Client: Which surface does this antibody Fv cover on its target, a HEPN domain-containing protein from Rhodopseudomonas?

The target sequence is: MSSNDPISWLELAKCDATAARRLLLPPASVQQAAYFVQQAAEKAAKARLIDRGIAFPRHGGRGHDLVALAELLPGDDALKAAFAEISVITPWATAFRYPSDDPATEPQLTVQEITQRLQQVEDTIDALAGIFGDHTGS

The starting design is: VH: QVQLVQSGAEVKKPGASVKVSCKAFGYTNRYLVVHWVRQAPGQGLEWVGWILPVINFPRYAQKFQGRVTMTRDTSISTAYMELSRLRSDDTAVYYCARTARLFDTARMDYWGQGTMVTVSS VL: DIQMTQSPSSVSASVGDRVTIACQASQSIKDSLNWYQQRPGKAPQLLIYKASNLQSGVPSRFSGSGSGTDFTLTINSLQPEDFATYYCQQYEDEPLTFGGGTKLEIK

Folding the sequences together gives this model.
Amino acid sequence: MSSNDPISWLELAKCDATAARRLLLPPASVQQAAYFVQQAAEKAAKARLIDRGIAFPRHGGRGHDLVALAELLPGDDALKAAFAEISVITPWATAFRYPSDDPATEPQLTVQEITQRLQQVEDTIDALAGIFGDHTGS
Amino acid sequence: QVQLVQSGAEVKKPGASVKVSCKAFGYTNRYLVVHWVRQAPGQGLEWVGWILPVINFPRYAQKFQGRVTMTRDTSISTAYMELSRLRSDDTAVYYCARTARLFDTARMDYWGQGTMVTVSS
Amino acid sequence: DIQMTQSPSSVSASVGDRVTIACQASQSIKDSLNWYQQRPGKAPQLLIYKASNLQSGVPSRFSGSGSGTDFTLTINSLQPEDFATYYCQQYEDEPLTFGGGTKLEIK
């Protein structure tokens, strides 16, 4: 498994999306599900960037910034716009991992909102999996 | 051989809506972006937007935002464009056009025959 | 929005002539430019993509050149089937925009 292999990143994205989906089953673990939705989106965006041969920050705070990752994609890639729309979930990377010192600043998320974003991410993962299957023969 | 076949001509009154269909024959899949472009009589070409069918994800020119809806049914390889609150300056031939390359929004490789939409009182 | 200005708006030429059509963008679009041909009563057809690449099946008498803001479509040794309207189109930024068209007429 290589950090330069787009299929490896997509497999990790699928694992995170699956984890998020399981965490939304009753009784839902809402905050943990949100974290994994963001992680799945991040890994899917990175898989597309690697597939296109585009460099990106592999660590640090910019690696979690879906806006920044989407901006790296060229304008003629339809997935640029799709990832930009998903990028509203960027704060989910850090907001729920650890206890908050100020509970009033924590985002209030519903199962419905997280399910919506998870579906968007899963659709993007499925689209990428499809092209990796289509491209392997050529 | 790729062919895009559009629904027939429509005559509408101001304020109505129209929905144009575009069915793909030959090589097609849900990863190929579909554009919509219109041409008023005697005028040039104007981009309306595109849709990526695999994720039902559309992008619209700002001019049409709020009046246009692009959808698809991937099971029958068909894209749709609906334009609401029609006015006389919406009278045009509406074309669907599809890329030959996966996810590519740059090129309009294949074009439908066009659908004339006439808006008159 | 990136405005695309074509010149001339029309040109008359004879079979065998060389014709040059210009397209200018209001800001740099790098090489993000396509050319289309539209025969009367027909849908447009892609001729040139990414400024200079011929689409499959397009005769070599067609060529495209330019980058940044200034682009040219050249047709060498015109044939009867080349009399049509030609449009440039940029894809550097949304909305995608077309030039106003150049009508090529038989003299």

Consultant: It covers a loop around target D76, the helix that follows from A78 to E85, and another helical stretch from D123 to I131. The antibody's heavy chain makes most of the contact. I mark antibody residues as heavy or light, numbered sequentially along each chain. All the structures here are computed models, and the binding outcomes are predictions drawn from them, not measurements.

Client: Each step is compared with the parent sequence, meaning the best design so far. The first is light D93S, in CDR-L3, where the aspartate has no lasting contact with the target. What happens?

Consultant: The mutation is predicted to improve binding and enters the parent sequence. The serine makes no stable contact either, so the contacts don't explain the gain. Removing a negative charge might ease the approach to a site with several acidic residues, but that is conjecture.

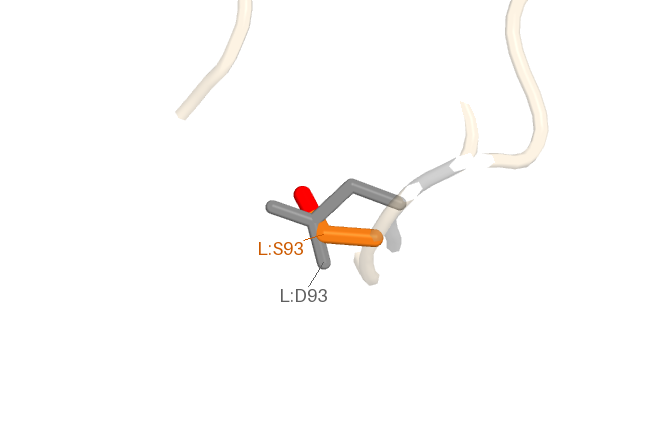
Light D93S is shown with the old side chain gray and the new one orange; target residues are blue in close-ups, but none is near enough to appear here. In every panel, a dashed line is a polar contact in that particular model; the description keeps to bonds found in a majority of the models.

Client: Heavy A106, in CDR-H3, rests against target D76. How does heavy A106S fare?

Consultant: It ranks far better and is carried forward. At this step the serine only grazes D76, and no new hydrogen bond appears. A small polar group may suit the surroundings of a carboxylate better than a methyl does, though the contacts don't account for so large a gain.

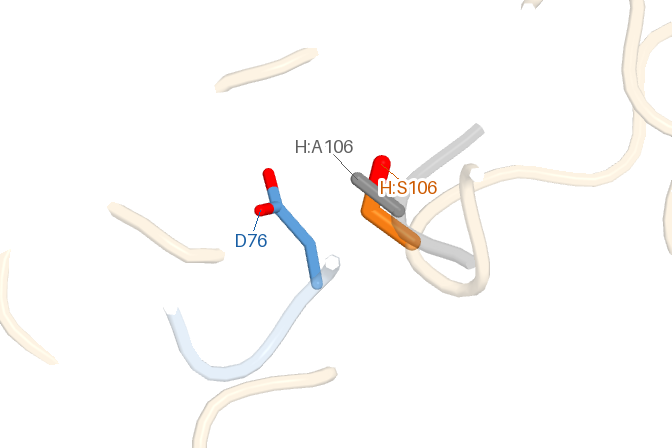
Heavy A106S is shown beside target D76.

Client: In the same loop, heavy L102 now just brushes target I131. What about heavy L102P?

Consultant: Computed binding goes up, so the proline joins both serines in the parent sequence. It packs against I131. Meanwhile heavy F103 gains contact with target A127, and heavy L52 loses contact with target A78. Proline restricts the backbone, so it may hold CDR-H3 in a shape that fits this helix.

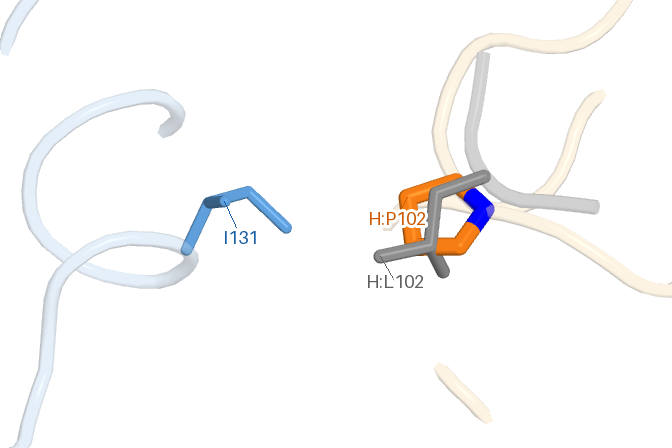
Heavy L102P is shown with target I131.

Client: Its neighbor, heavy F103, lies against target R48, L79, A127 and I131, and its backbone hydrogen bonds to that of target A78. What does heavy F103Y do?

Consultant: The calculation strongly disfavors it, and the phenylalanine stays. The model gives no reliable placement for this variant, so I can't describe new contacts. Tyrosine adds only a hydroxyl, but burying that polar group in a largely nonpolar pocket could be costly, and there may be no room for it.

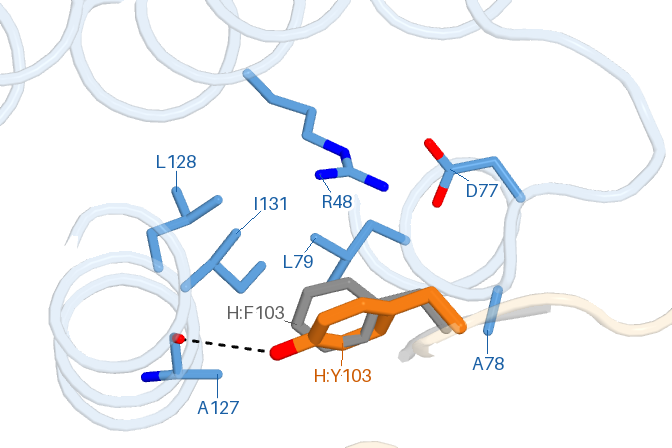
Heavy F103Y is shown among target residues including R48, L79, A127 and I131.

Client: Heavy T28, in CDR-H1, has no consistent contact with the target. Does heavy T28V change anything?

Consultant: Computed binding is essentially unchanged, and the parent sequence keeps threonine. Valine doesn't engage the target either. Exchanging a hydroxyl for a methyl preserves the side chain's shape, and presumably matters little away from the interface.

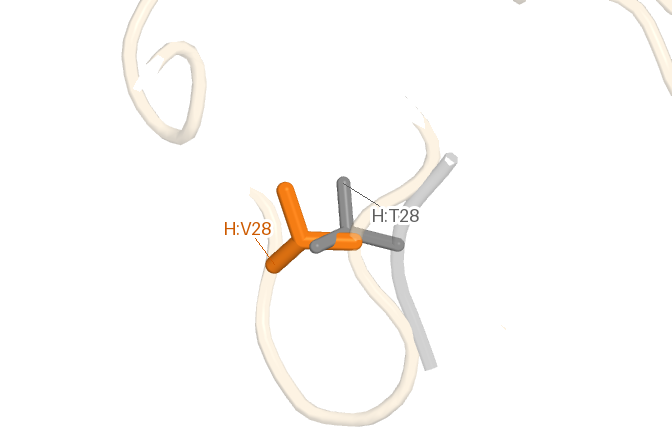
Heavy T28V is shown with no target residue close enough to draw.

Client: Also in CDR-H1, heavy Y31 covers target A127, G130 and I131. How does heavy Y31F compare?

Consultant: It ranks about level with the parent sequence and isn't adopted. Phenylalanine covers the same residues, which suggests that the tyrosine hydroxyl contributes little here.

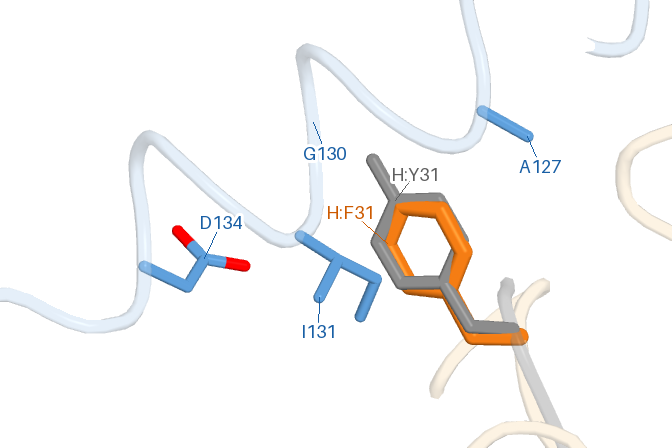
Heavy Y31F is shown with target A127, G130, I131 and D134.

Client: Back at heavy F103, the ring sits among target R48, L79, A127 and I131. What is the outcome of heavy F103V?

Consultant: Computed binding goes down sharply, so the mutation is dropped. Valine keeps the backbone hydrogen bond to target A78 and still touches L79 and I131, but no longer reaches R48 or A127. Heavy P102 also loses contact with I131. This short, branched side chain probably leaves too much of the pocket empty.

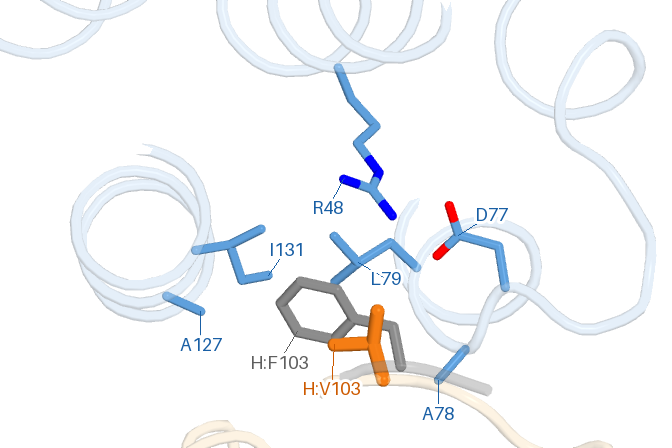
Heavy F103V is shown among target residues including A78, L79, A127 and I131.

Client: And heavy F103M, replacing the same ring in the same pocket?

Consultant: The calculation has no clear preference, so phenylalanine remains. Methionine keeps the backbone hydrogen bond and packs against target A78, L79 and I131. Like valine, it gives up target R48 and A127 and costs heavy P102 its contact, so those losses alone can't explain the valine result. The likelier requirement is enough nonpolar bulk and reach, which a long, flexible methionine can supply without a ring.

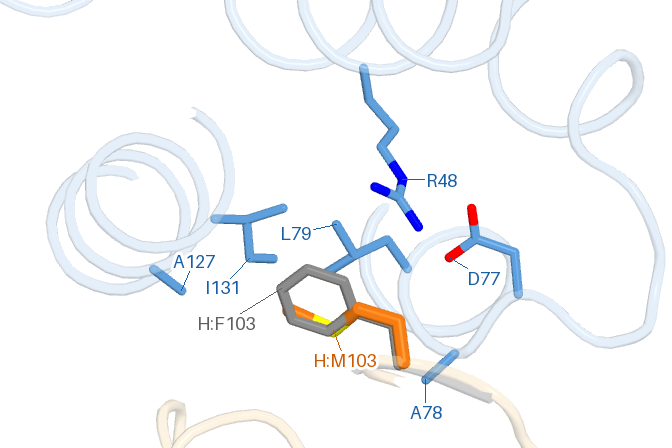
Heavy F103M is shown with target R48, D77, A78, L79, A127 and I131.

Client: Heavy T105, in CDR-H3, nestles against target D76 and A78, and both its backbone and its side chain hydrogen bond to the backbone of D76. What follows from heavy T105G?

Consultant: That mutation is predicted to impair binding and is left out. The bond between the backbones survives, but the side chain's hydrogen bond and packing disappear. Light Y91 gains contact with D76, and heavy D104 no longer sits close to that residue's like charge, yet these shifts apparently don't compensate. Threonine probably anchors CDR-H3 to the target loop, and glycine may also make the backbone too flexible.

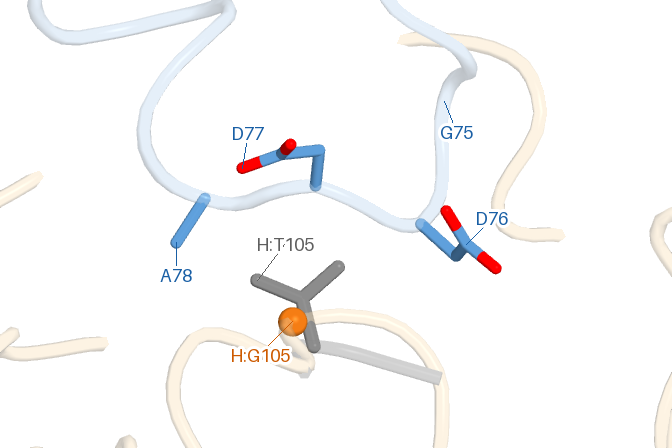
Heavy T105G is shown beside target G75, D76, D77 and A78.

Client: In CDR-H2, heavy F57 lies across target A81, A82 and E85. Where does heavy F57M rank?

Consultant: It ranks worse, leaving the parent sequence as it is. Methionine still touches the alanines but loses E85. Small alanine side chains leave a fairly flat helical face, which a rigid ring probably covers better than a flexible chain.

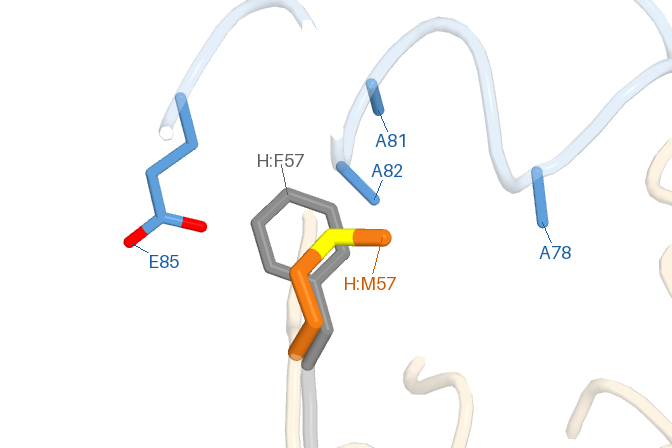
Heavy F57M is shown against target A78, A81, A82 and E85.

Client: Nearby, heavy R59 leans on target A81. What about heavy R59K?

Consultant: Predicted binding hardly moves, and arginine is retained. Lysine keeps the positive charge but only skims A81, so close packing there seems to matter little. Since both residues are positive, this step doesn't tell us whether the charge is needed.

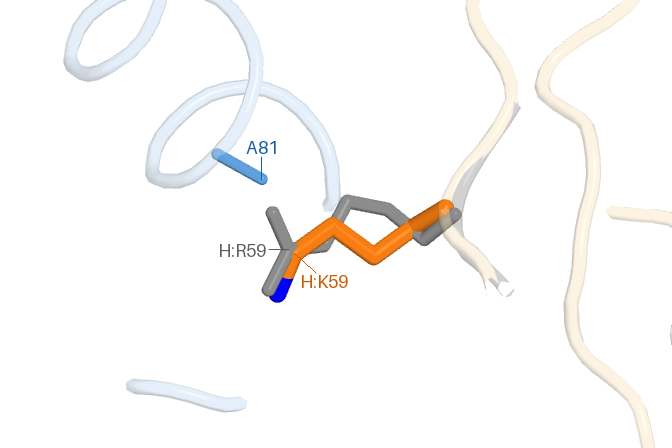
Heavy R59K is shown next to target A81.

Client: Heavy F57Y adds a hydroxyl to the ring that spans target A81, A82 and E85. How does that come out?

Consultant: It ranks far worse and isn't kept. Tyrosine preserves that packing and adds a hydrogen bond to the backbone of A81, while light Y91 gains contact with target D76. The contacts therefore don't explain the drop. Perhaps stripping water from the hydroxyl costs more than the new bond returns. An extra hydrogen bond in a model is no guarantee of a better result.

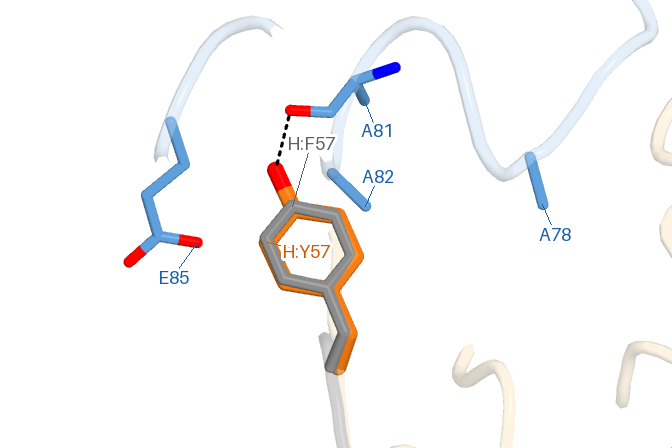
Heavy F57Y is shown with target A78, A81, A82 and E85.

Client: Heavy Y31D swaps the ring over target A127, G130 and I131 for a short acidic side chain. What is the prediction?

Consultant: Computed binding stays about where it is, and the parent sequence keeps tyrosine. Aspartate makes only glancing contact with I131. Together with the phenylalanine result, this suggests that the position contributes little overall, however well packed its ring looks.

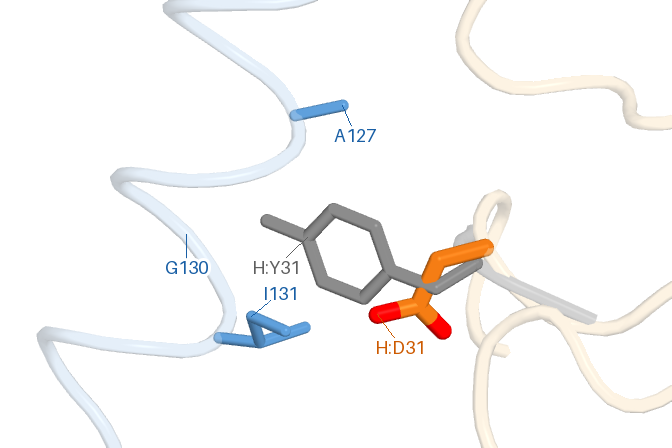
Heavy Y31D is shown near target A127, G130 and I131.

Client: Heavy I55, in CDR-H2, sits against target D123. What does heavy I55H do?

Consultant: It is predicted to impair binding severely, so isoleucine stays. Histidine trades D123 for target T124, packing against it and forming a hydrogen bond. Heavy T105 also gains a hydrogen bond to the backbone of target G75. None of that obviously explains the loss, though a flat, polar ring may fit poorly where a compact aliphatic group sits comfortably.

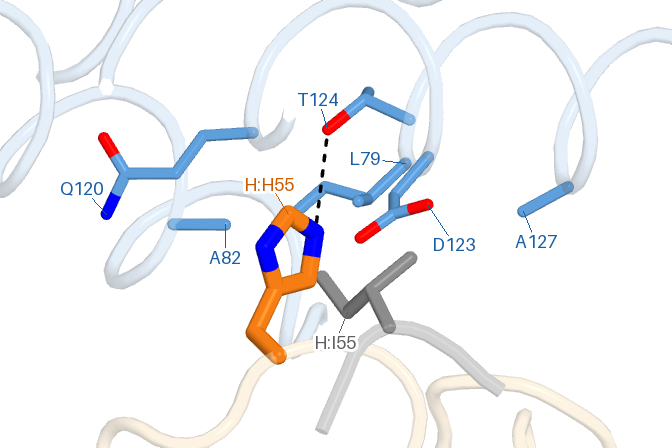
Heavy I55H is shown among target residues including L79, A82, D123 and T124.

Client: And heavy I55F, putting a nonpolar ring in place of that isoleucine beside target D123?

Consultant: It is heavily disfavored by the calculation and is set aside. Phenylalanine reaches target L79, A82, D123 and T124. Elsewhere, heavy F103 gains contact with target A78, heavy T105 bonds to the backbone of target G75, and light Y91 meets target D76. However, heavy Y31 loses target G130 and heavy R59 loses target A81. Since polar and nonpolar rings both do badly, shape seems the likelier problem: a ring may wedge between the helices and shift the antibody's seating.

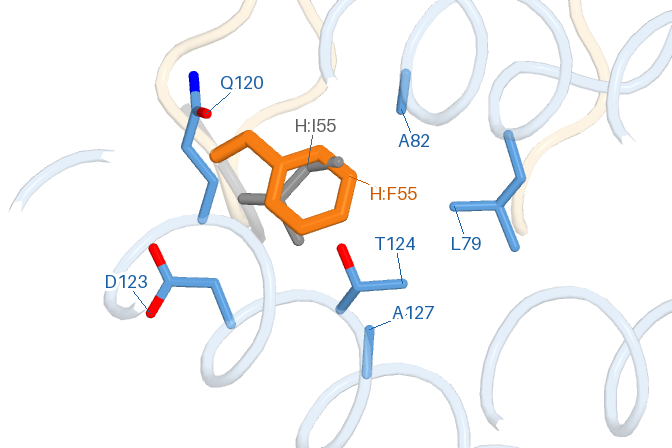
Heavy I55F is shown with target L79, A82, Q120, D123, T124 and A127.

Client: Which design ranks best overall?

Consultant: The one carrying light D93S + heavy A106S + heavy L102P. It ranks far better than the starting design, and its interface is modeled with confidence.

Its sequence is: VH: QVQLVQSGAEVKKPGASVKVSCKAFGYTNRYLVVHWVRQAPGQGLEWVGWILPVINFPRYAQKFQGRVTMTRDTSISTAYMELSRLRSDDTAVYYCARTARPFDTSRMDYWGQGTMVTVSS VL: DIQMTQSPSSVSASVGDRVTIACQASQSIKDSLNWYQQRPGKAPQLLIYKASNLQSGVPSRFSGSGSGTDFTLTINSLQPEDFATYYCQQYESEPLTFGGGTKLEIK

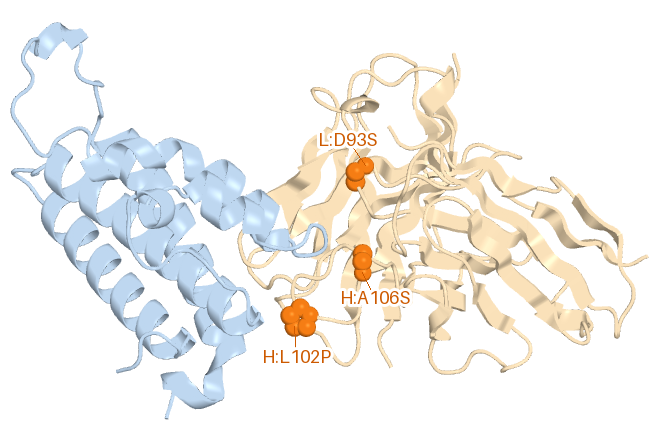
The whole final complex is shown with the target pale blue, the antibody pale orange, and the side chains that differ from the start as orange spheres.

Client: So what does this target want from a binder?

Consultant: The predictions favor closely fitted nonpolar side chains on the helices and small polar ones at the acidic loop. Heavy 103 does best with phenylalanine or methionine against target L79 and I131. Among the residues compared, phenylalanine is preferred at heavy 57, over target A81, A82 and E85, and isoleucine at heavy 55, beside target D123. Around target D76, the calculation favors a hydrogen-bonding threonine at heavy 105 and serine at heavy 106. It also prefers proline at heavy 102 and, without direct contact, serine over aspartate at light 93. Heavy 28, 31 and 59 tolerate the mutations examined.

The predictions argue against tyrosine at heavy 57 or 103, methionine at heavy 57, valine at heavy 103, glycine at heavy 105, and histidine or phenylalanine at heavy 55. On this surface, a side chain's fit appears to matter more than any extra contacts it makes.